Design review of a nanobody against a Brassica carinata Ovate family protein

The target is an Ovate family protein from Brassica carinata, possibly a single domain of it: MPQGRVVGCSRSKRKRKEVDPFVEVYVARNEILKEKNRLFEKMVQMMERDHTHRVEHVVKVLNELPGVVKWSPFHIAALEHLIADLANRQGFMAFSSVDDKISYLEHRIGIKLSGGLKCS

The starting nanobody, numbered sequentially like the target: EVQLVESGGGLVQPGGSLRLSCTASGMSGRIIFFGWYRQAPGNQRELAATIDDDGSTYYADSVKGRFTISRDKNTVYLQMNSLKPEDTAVYYCHLLSVSRSGDFRFYWGQGTQVTVSS

All structures and effects on binding described here are computed, and none has been checked by experiment.

The first variant makes the swap L96I in the binder's CDR3, where leucine rests against target W71. It is predicted to bind more weakly than the starting design, which remains the current lead. No reliable bound arrangement emerges. Isoleucine has the same volume as leucine but branches closer to the backbone, so shape may matter here as well as hydrophobicity.

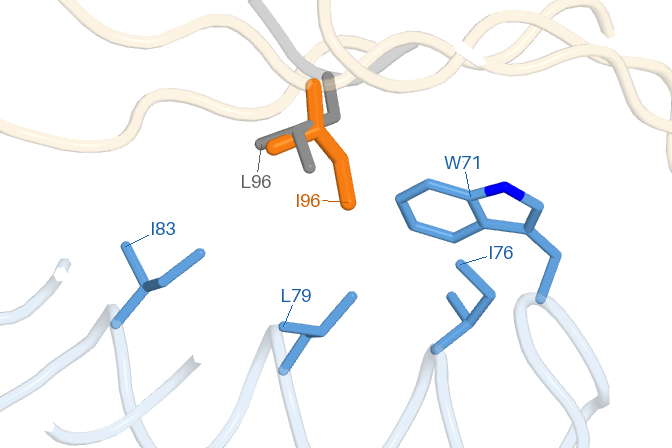
Binder swap L96I, with the old side chain in gray, the new one in orange, and target W71, I76, L79 and I83 in blue. Only one of the repeated predictions is pictured each time, with dashes for its possible hydrogen bonds; some don't hold up in repeat predictions, and the text doesn't count them.

Y58H+F104L changes a CDR2 tyrosine lying against target W71, S72 and P73, and a CDR3 phenylalanine touching target V55 and I83. The pair is predicted to bind more weakly, and its placement on the target is uncertain. Both replacements offer less nonpolar surface, but either could be responsible.

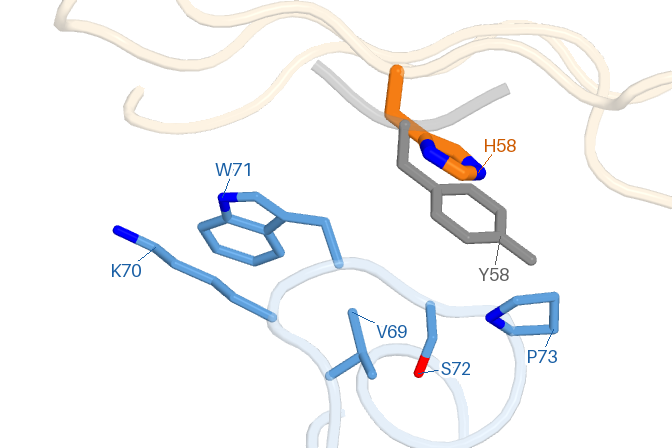
Binder swap Y58H beside target V69, K70, W71, S72 and P73.

In D52N+L96F, both original residues touch target W71, and the CDR2 aspartate also hydrogen-bonds to it and forms a salt bridge with target K70. Predicted binding is weaker, with no dependable model of the complex. The lost negative charge, crowding by the added ring, or both could account for this.

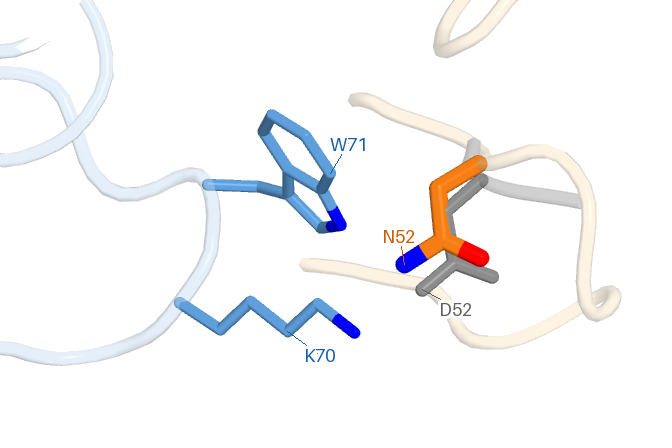
Binder swap D52N near target K70 and W71.

G102T+F106S alters two CDR3 residues: a glycine that grazes target E56 and a phenylalanine seated against target I76, L79, E80 and I83. This variant is predicted to bind more weakly and has no well-defined docking position. A small polar serine probably cannot cover that largely hydrophobic helical surface, though replacing glycine may also constrain the loop.

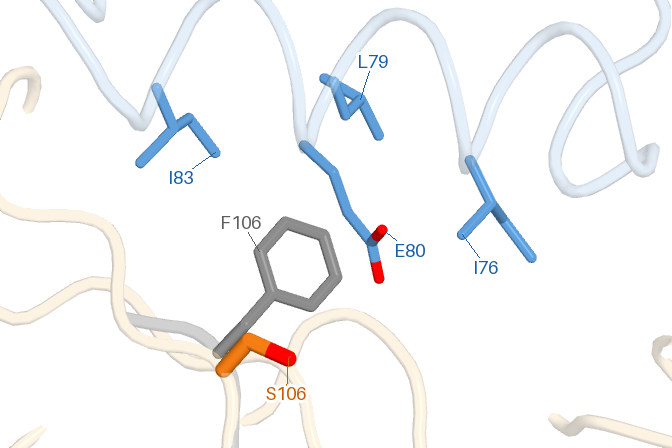
Binder swap F106S, overlaid on the current lead's pose, with target I76, L79, E80 and I83.

F104W enlarges the binder ring that meets target V55 and I83. The variant is predicted to bind more tightly and becomes the current lead. Tryptophan keeps both contacts and reaches target V59, while binder L96 now touches target I83. The broader ring likely covers this patch of aliphatic side chains more completely.

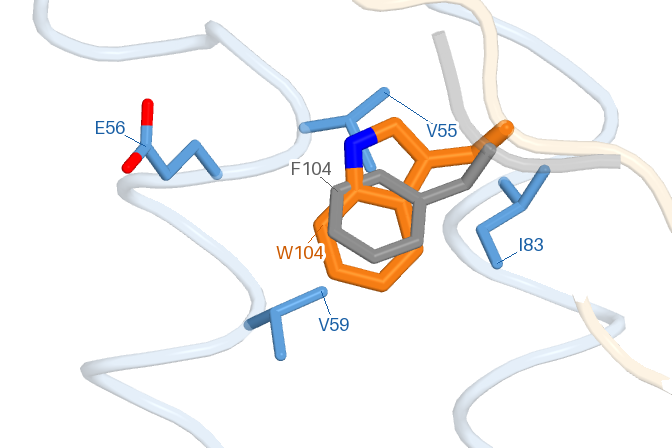
Binder swap F104W among target V55, E56, V59 and I83.

F33V+W104V replaces the CDR1 phenylalanine that contacts target W71 and I76, along with the tryptophan spanning target V55, V59 and I83. It is predicted to bind far more weakly than the current lead, and no convincing complex forms in the model. Valine is probably too short to fill one or both sites.

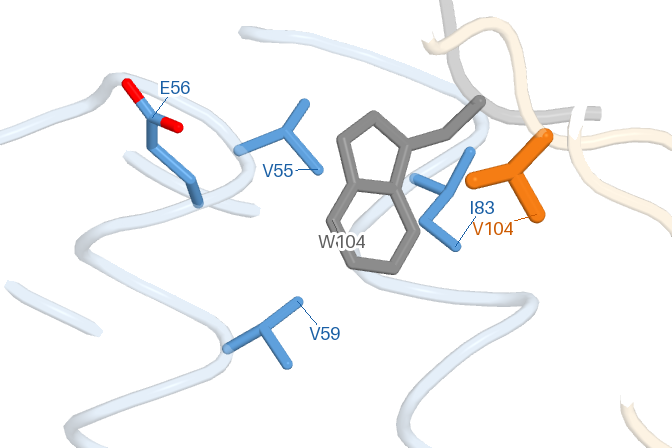
Binder swap W104V facing target V55, E56, V59 and I83.

D52L puts a hydrocarbon side chain in place of the binder aspartate that pairs with target K70 and hydrogen-bonds to target W71. Binding is predicted to be much weaker, with the bound position unresolved. Leucine's side chain can make neither polar interaction, which suggests that nonpolar bulk is a poor substitute here.

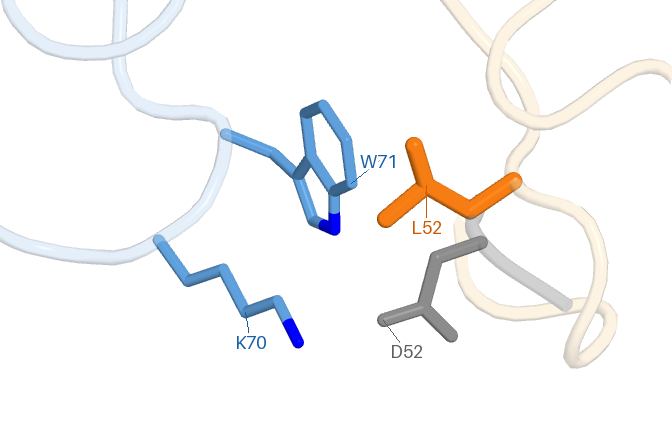
Binder swap D52L next to target K70 and W71.

F33R+D54W changes the binder ring against target W71 and I76 and a CDR2 aspartate in marginal contact with target K70. This combination is predicted to bind far more weakly. There is no trustworthy pose to inspect, but arginine would bring a charge into a hydrophobic contact, and D54W adds bulk while removing a negative charge near the target lysine. Either could be costly.

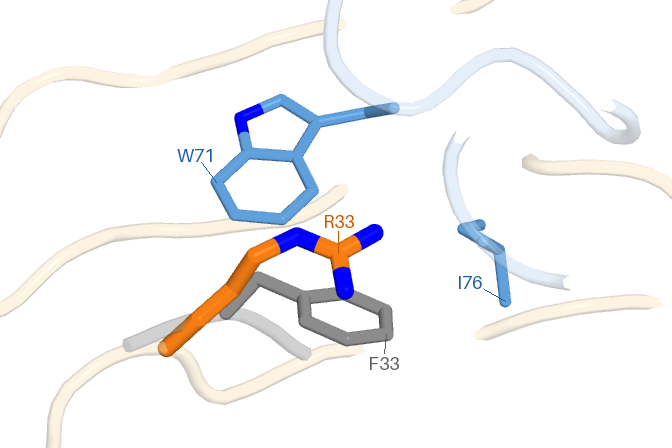
Binder swap F33R with target W71 and I76.

Y58W+W104F enlarges the binder tyrosine, which in the current lead touches target V69, W71, S72 and P73, and reverts the tryptophan lying on target V55, V59 and I83. The variant is predicted to bind more weakly. Binder W58 retains only target S72 and P73, while binder F104 loses target V59 and picks up E56. Both positions give up hydrophobic contacts, so both may contribute.

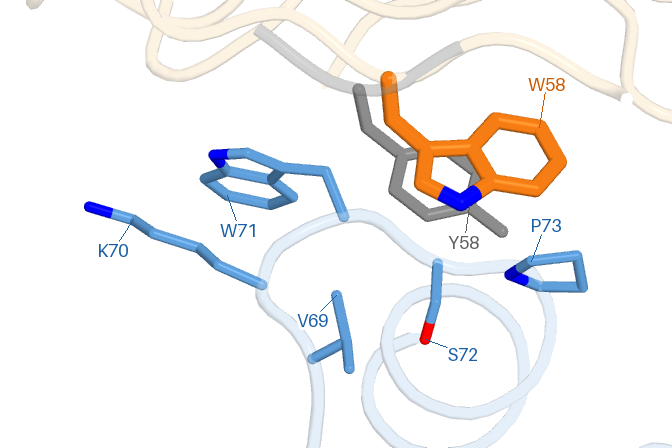
Binder swap Y58W alongside target V69, K70, W71, S72 and P73.

L96V shortens the CDR3 leucine, which sits against target I83 in the current lead. Predicted binding weakens sharply, and the binder cannot be placed with confidence. Together with L96I, this suggests that the position needs leucine's reach or tolerates branching near the backbone poorly.

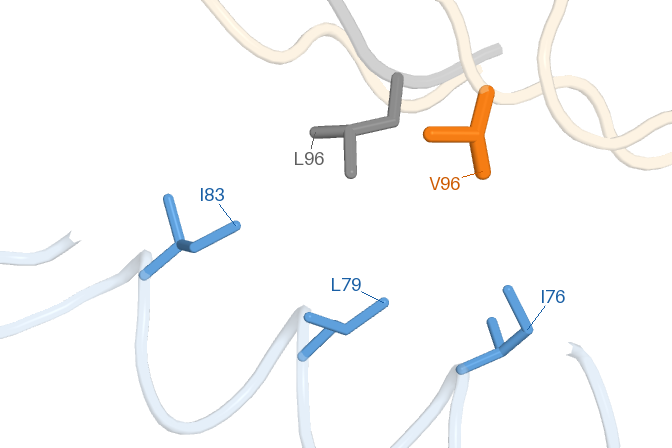
Binder swap L96V near target I76, L79 and I83.

D52N, now alone, neutralizes the binder aspartate that engages target K70 and W71 while roughly preserving its shape. It is predicted to bind more weakly. Asparagine still touches target W71, but the salt bridge and hydrogen bond disappear. That tryptophan also gains contact with binder L96 and loses binder T50. The missing polar interactions are the likeliest cause.

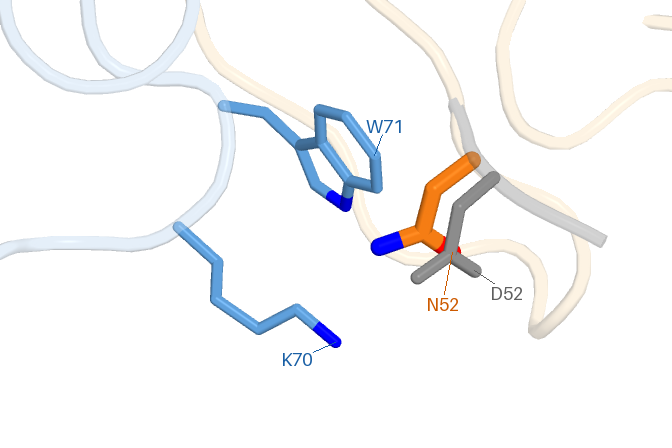
Binder swap D52N beside target K70 and W71.

F33M exchanges the CDR1 ring touching target W71 and I76 for a flexible, sulfur-containing chain. This variant is predicted to bind more tightly, so the current lead now carries F33M+F104W. Methionine keeps the same partners, and binder L96 shifts from target I83 back to W71. The contacts alone do not explain the gain, though methionine may adapt better to the available space.

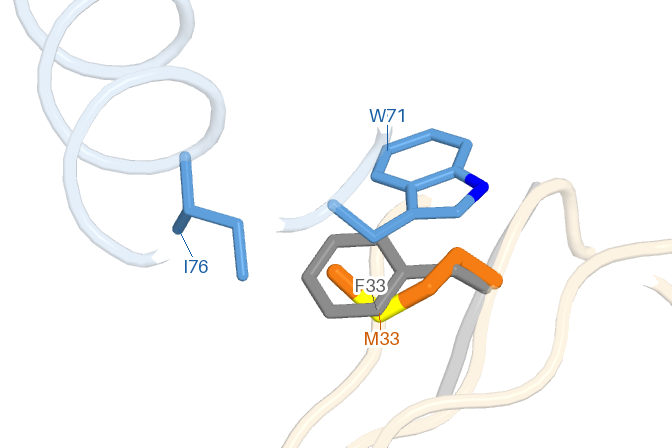
Binder swap F33M against target W71 and I76.

F106L trims the CDR3 phenylalanine that covers target I76, L79, E80 and I83. The result is predicted to bind far more weakly than the current lead. Leucine reaches only target E80 and I83, and binder Y58 loses target V69. Leaving target I76 and L79 less covered probably explains much of the drop.

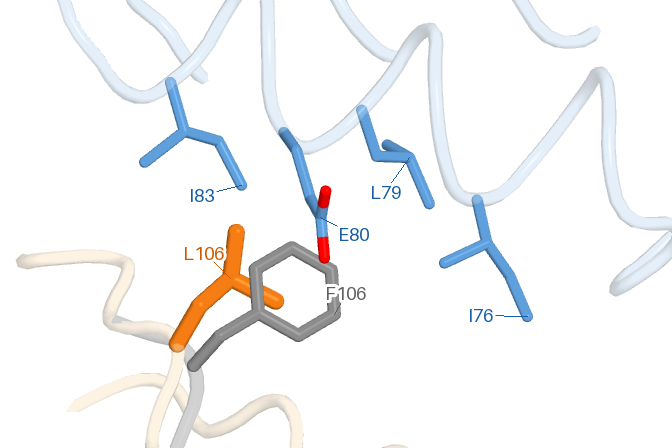
Binder swap F106L with target I76, L79, E80 and I83.

I32V+D52N shortens a CDR1 isoleucine resting on target W71 and removes the charge from the aspartate bound to target K70 and W71. Weaker binding is predicted. Both new residues touch target W71, but the salt bridge and hydrogen bond are gone. The binder's framework L47 also loses target P73 and I76, and binder T50 loses target W71. Since D52N was unfavorable alone, it may be sufficient explanation, and the effect of I32V remains unknown.

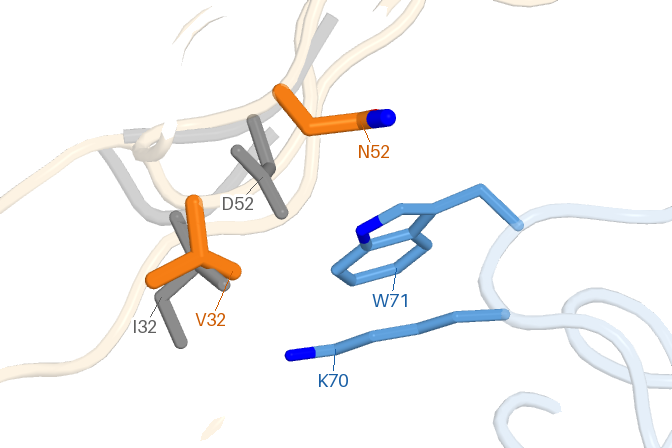
Binder swaps I32V+D52N near target K70 and W71.

F106Y adds a hydroxyl to the binder ring lying across target I76, L79, E80 and I83. The variant is predicted to bind much more weakly. Tyrosine keeps only target E80 and I83, while binder L47 loses target P73 and binder Y58 loses target V69. The hydroxyl may be hard to fit or bury, displacing the ring. With leucine also disfavored, the site appears selective for phenylalanine's shape and nonpolar character.

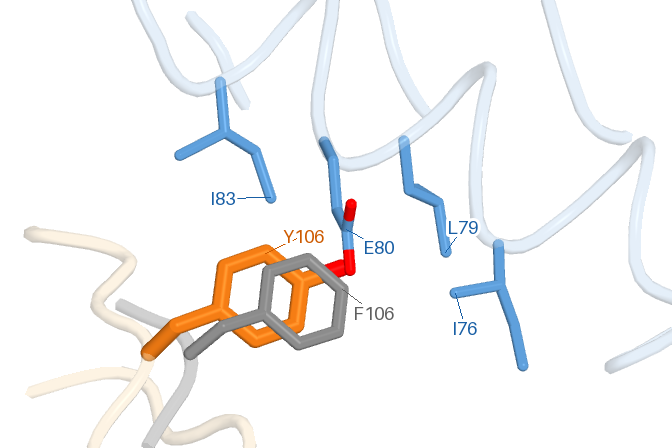
Binder swap F106Y facing target I76, L79, E80 and I83.

W104F, on its own, restores the starting residue where the binder's tryptophan contacts target V55, V59 and I83. It is predicted to bind far more weakly. Phenylalanine holds target V55 and I83 but no longer reaches V59, supporting the inference that the larger ring's extra coverage matters.

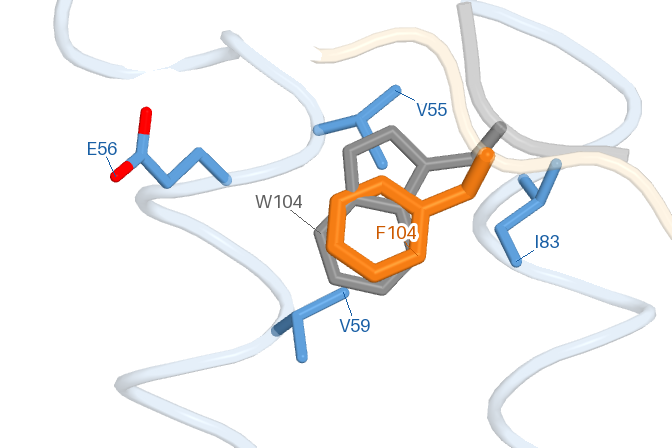
Binder swap W104F among target V55, E56, V59 and I83.

F34M+S56T changes a CDR1 residue and a CDR2 residue, neither in consistent contact with the target. The pair is predicted to bind more tightly, and both swaps join the current lead. Binder M34 still makes no steady contact, and binder T56 only brushes target K70 and W71, so the contacts explain little. Subtle changes in loop support are possible, but neither swap can be credited separately.

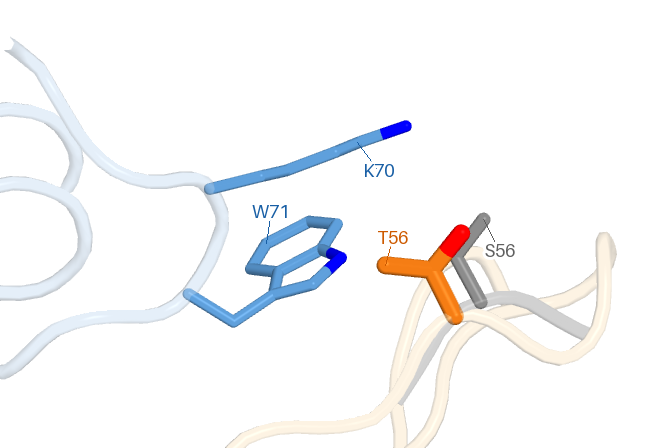
Binder swap S56T near target K70 and W71.

The best design overall carries F33M+F34M+S56T+F104W. It is predicted to bind far more tightly than the starting nanobody, with moderate confidence in the modeled interface.

Its sequence is: EVQLVESGGGLVQPGGSLRLSCTASGMSGRIIMMGWYRQAPGNQRELAATIDDDGTTYYADSVKGRFTISRDKNTVYLQMNSLKPEDTAVYYCHLLSVSRSGDWRFYWGQGTQVTVSS

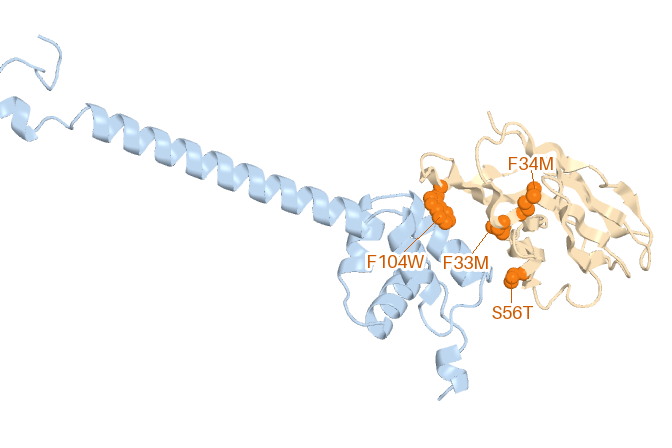
The whole final complex, with the target in pale blue, the binder in pale orange, and side chains changed from the start as orange spheres.

The predictions favor a binder that covers the target's hydrophobic helical surface with aromatic CDR3 side chains. Binder position 104 does best with tryptophan, spanning target V55, V59 and I83, and position 106 with phenylalanine, against target I76, L79, E80 and I83. At the neighboring target loop, they favor surrounding W71 with binder I32, M33, Y58 and L96, while binder D52 supplies a hydrogen bond to it and a salt bridge to target K70. Binder Y58 extends along target V69, S72 and P73, and framework L47 adds nonpolar contact with target P73 and I76. Binder M34 and T56 are best kept together, as they are assessed only as a pair.

On the binder, the predictions argue against removing the charge at 52, shrinking the ring at 104, putting leucine or tyrosine at 106, or using isoleucine or valine at 96. Valine or arginine at 33 and histidine or tryptophan at 58 also look unfavorable, though that evidence comes only from combined swaps. Hydrophobicity alone does not appear to be enough for this target, since the favored side chains also have the reach and shape to fit their particular sites.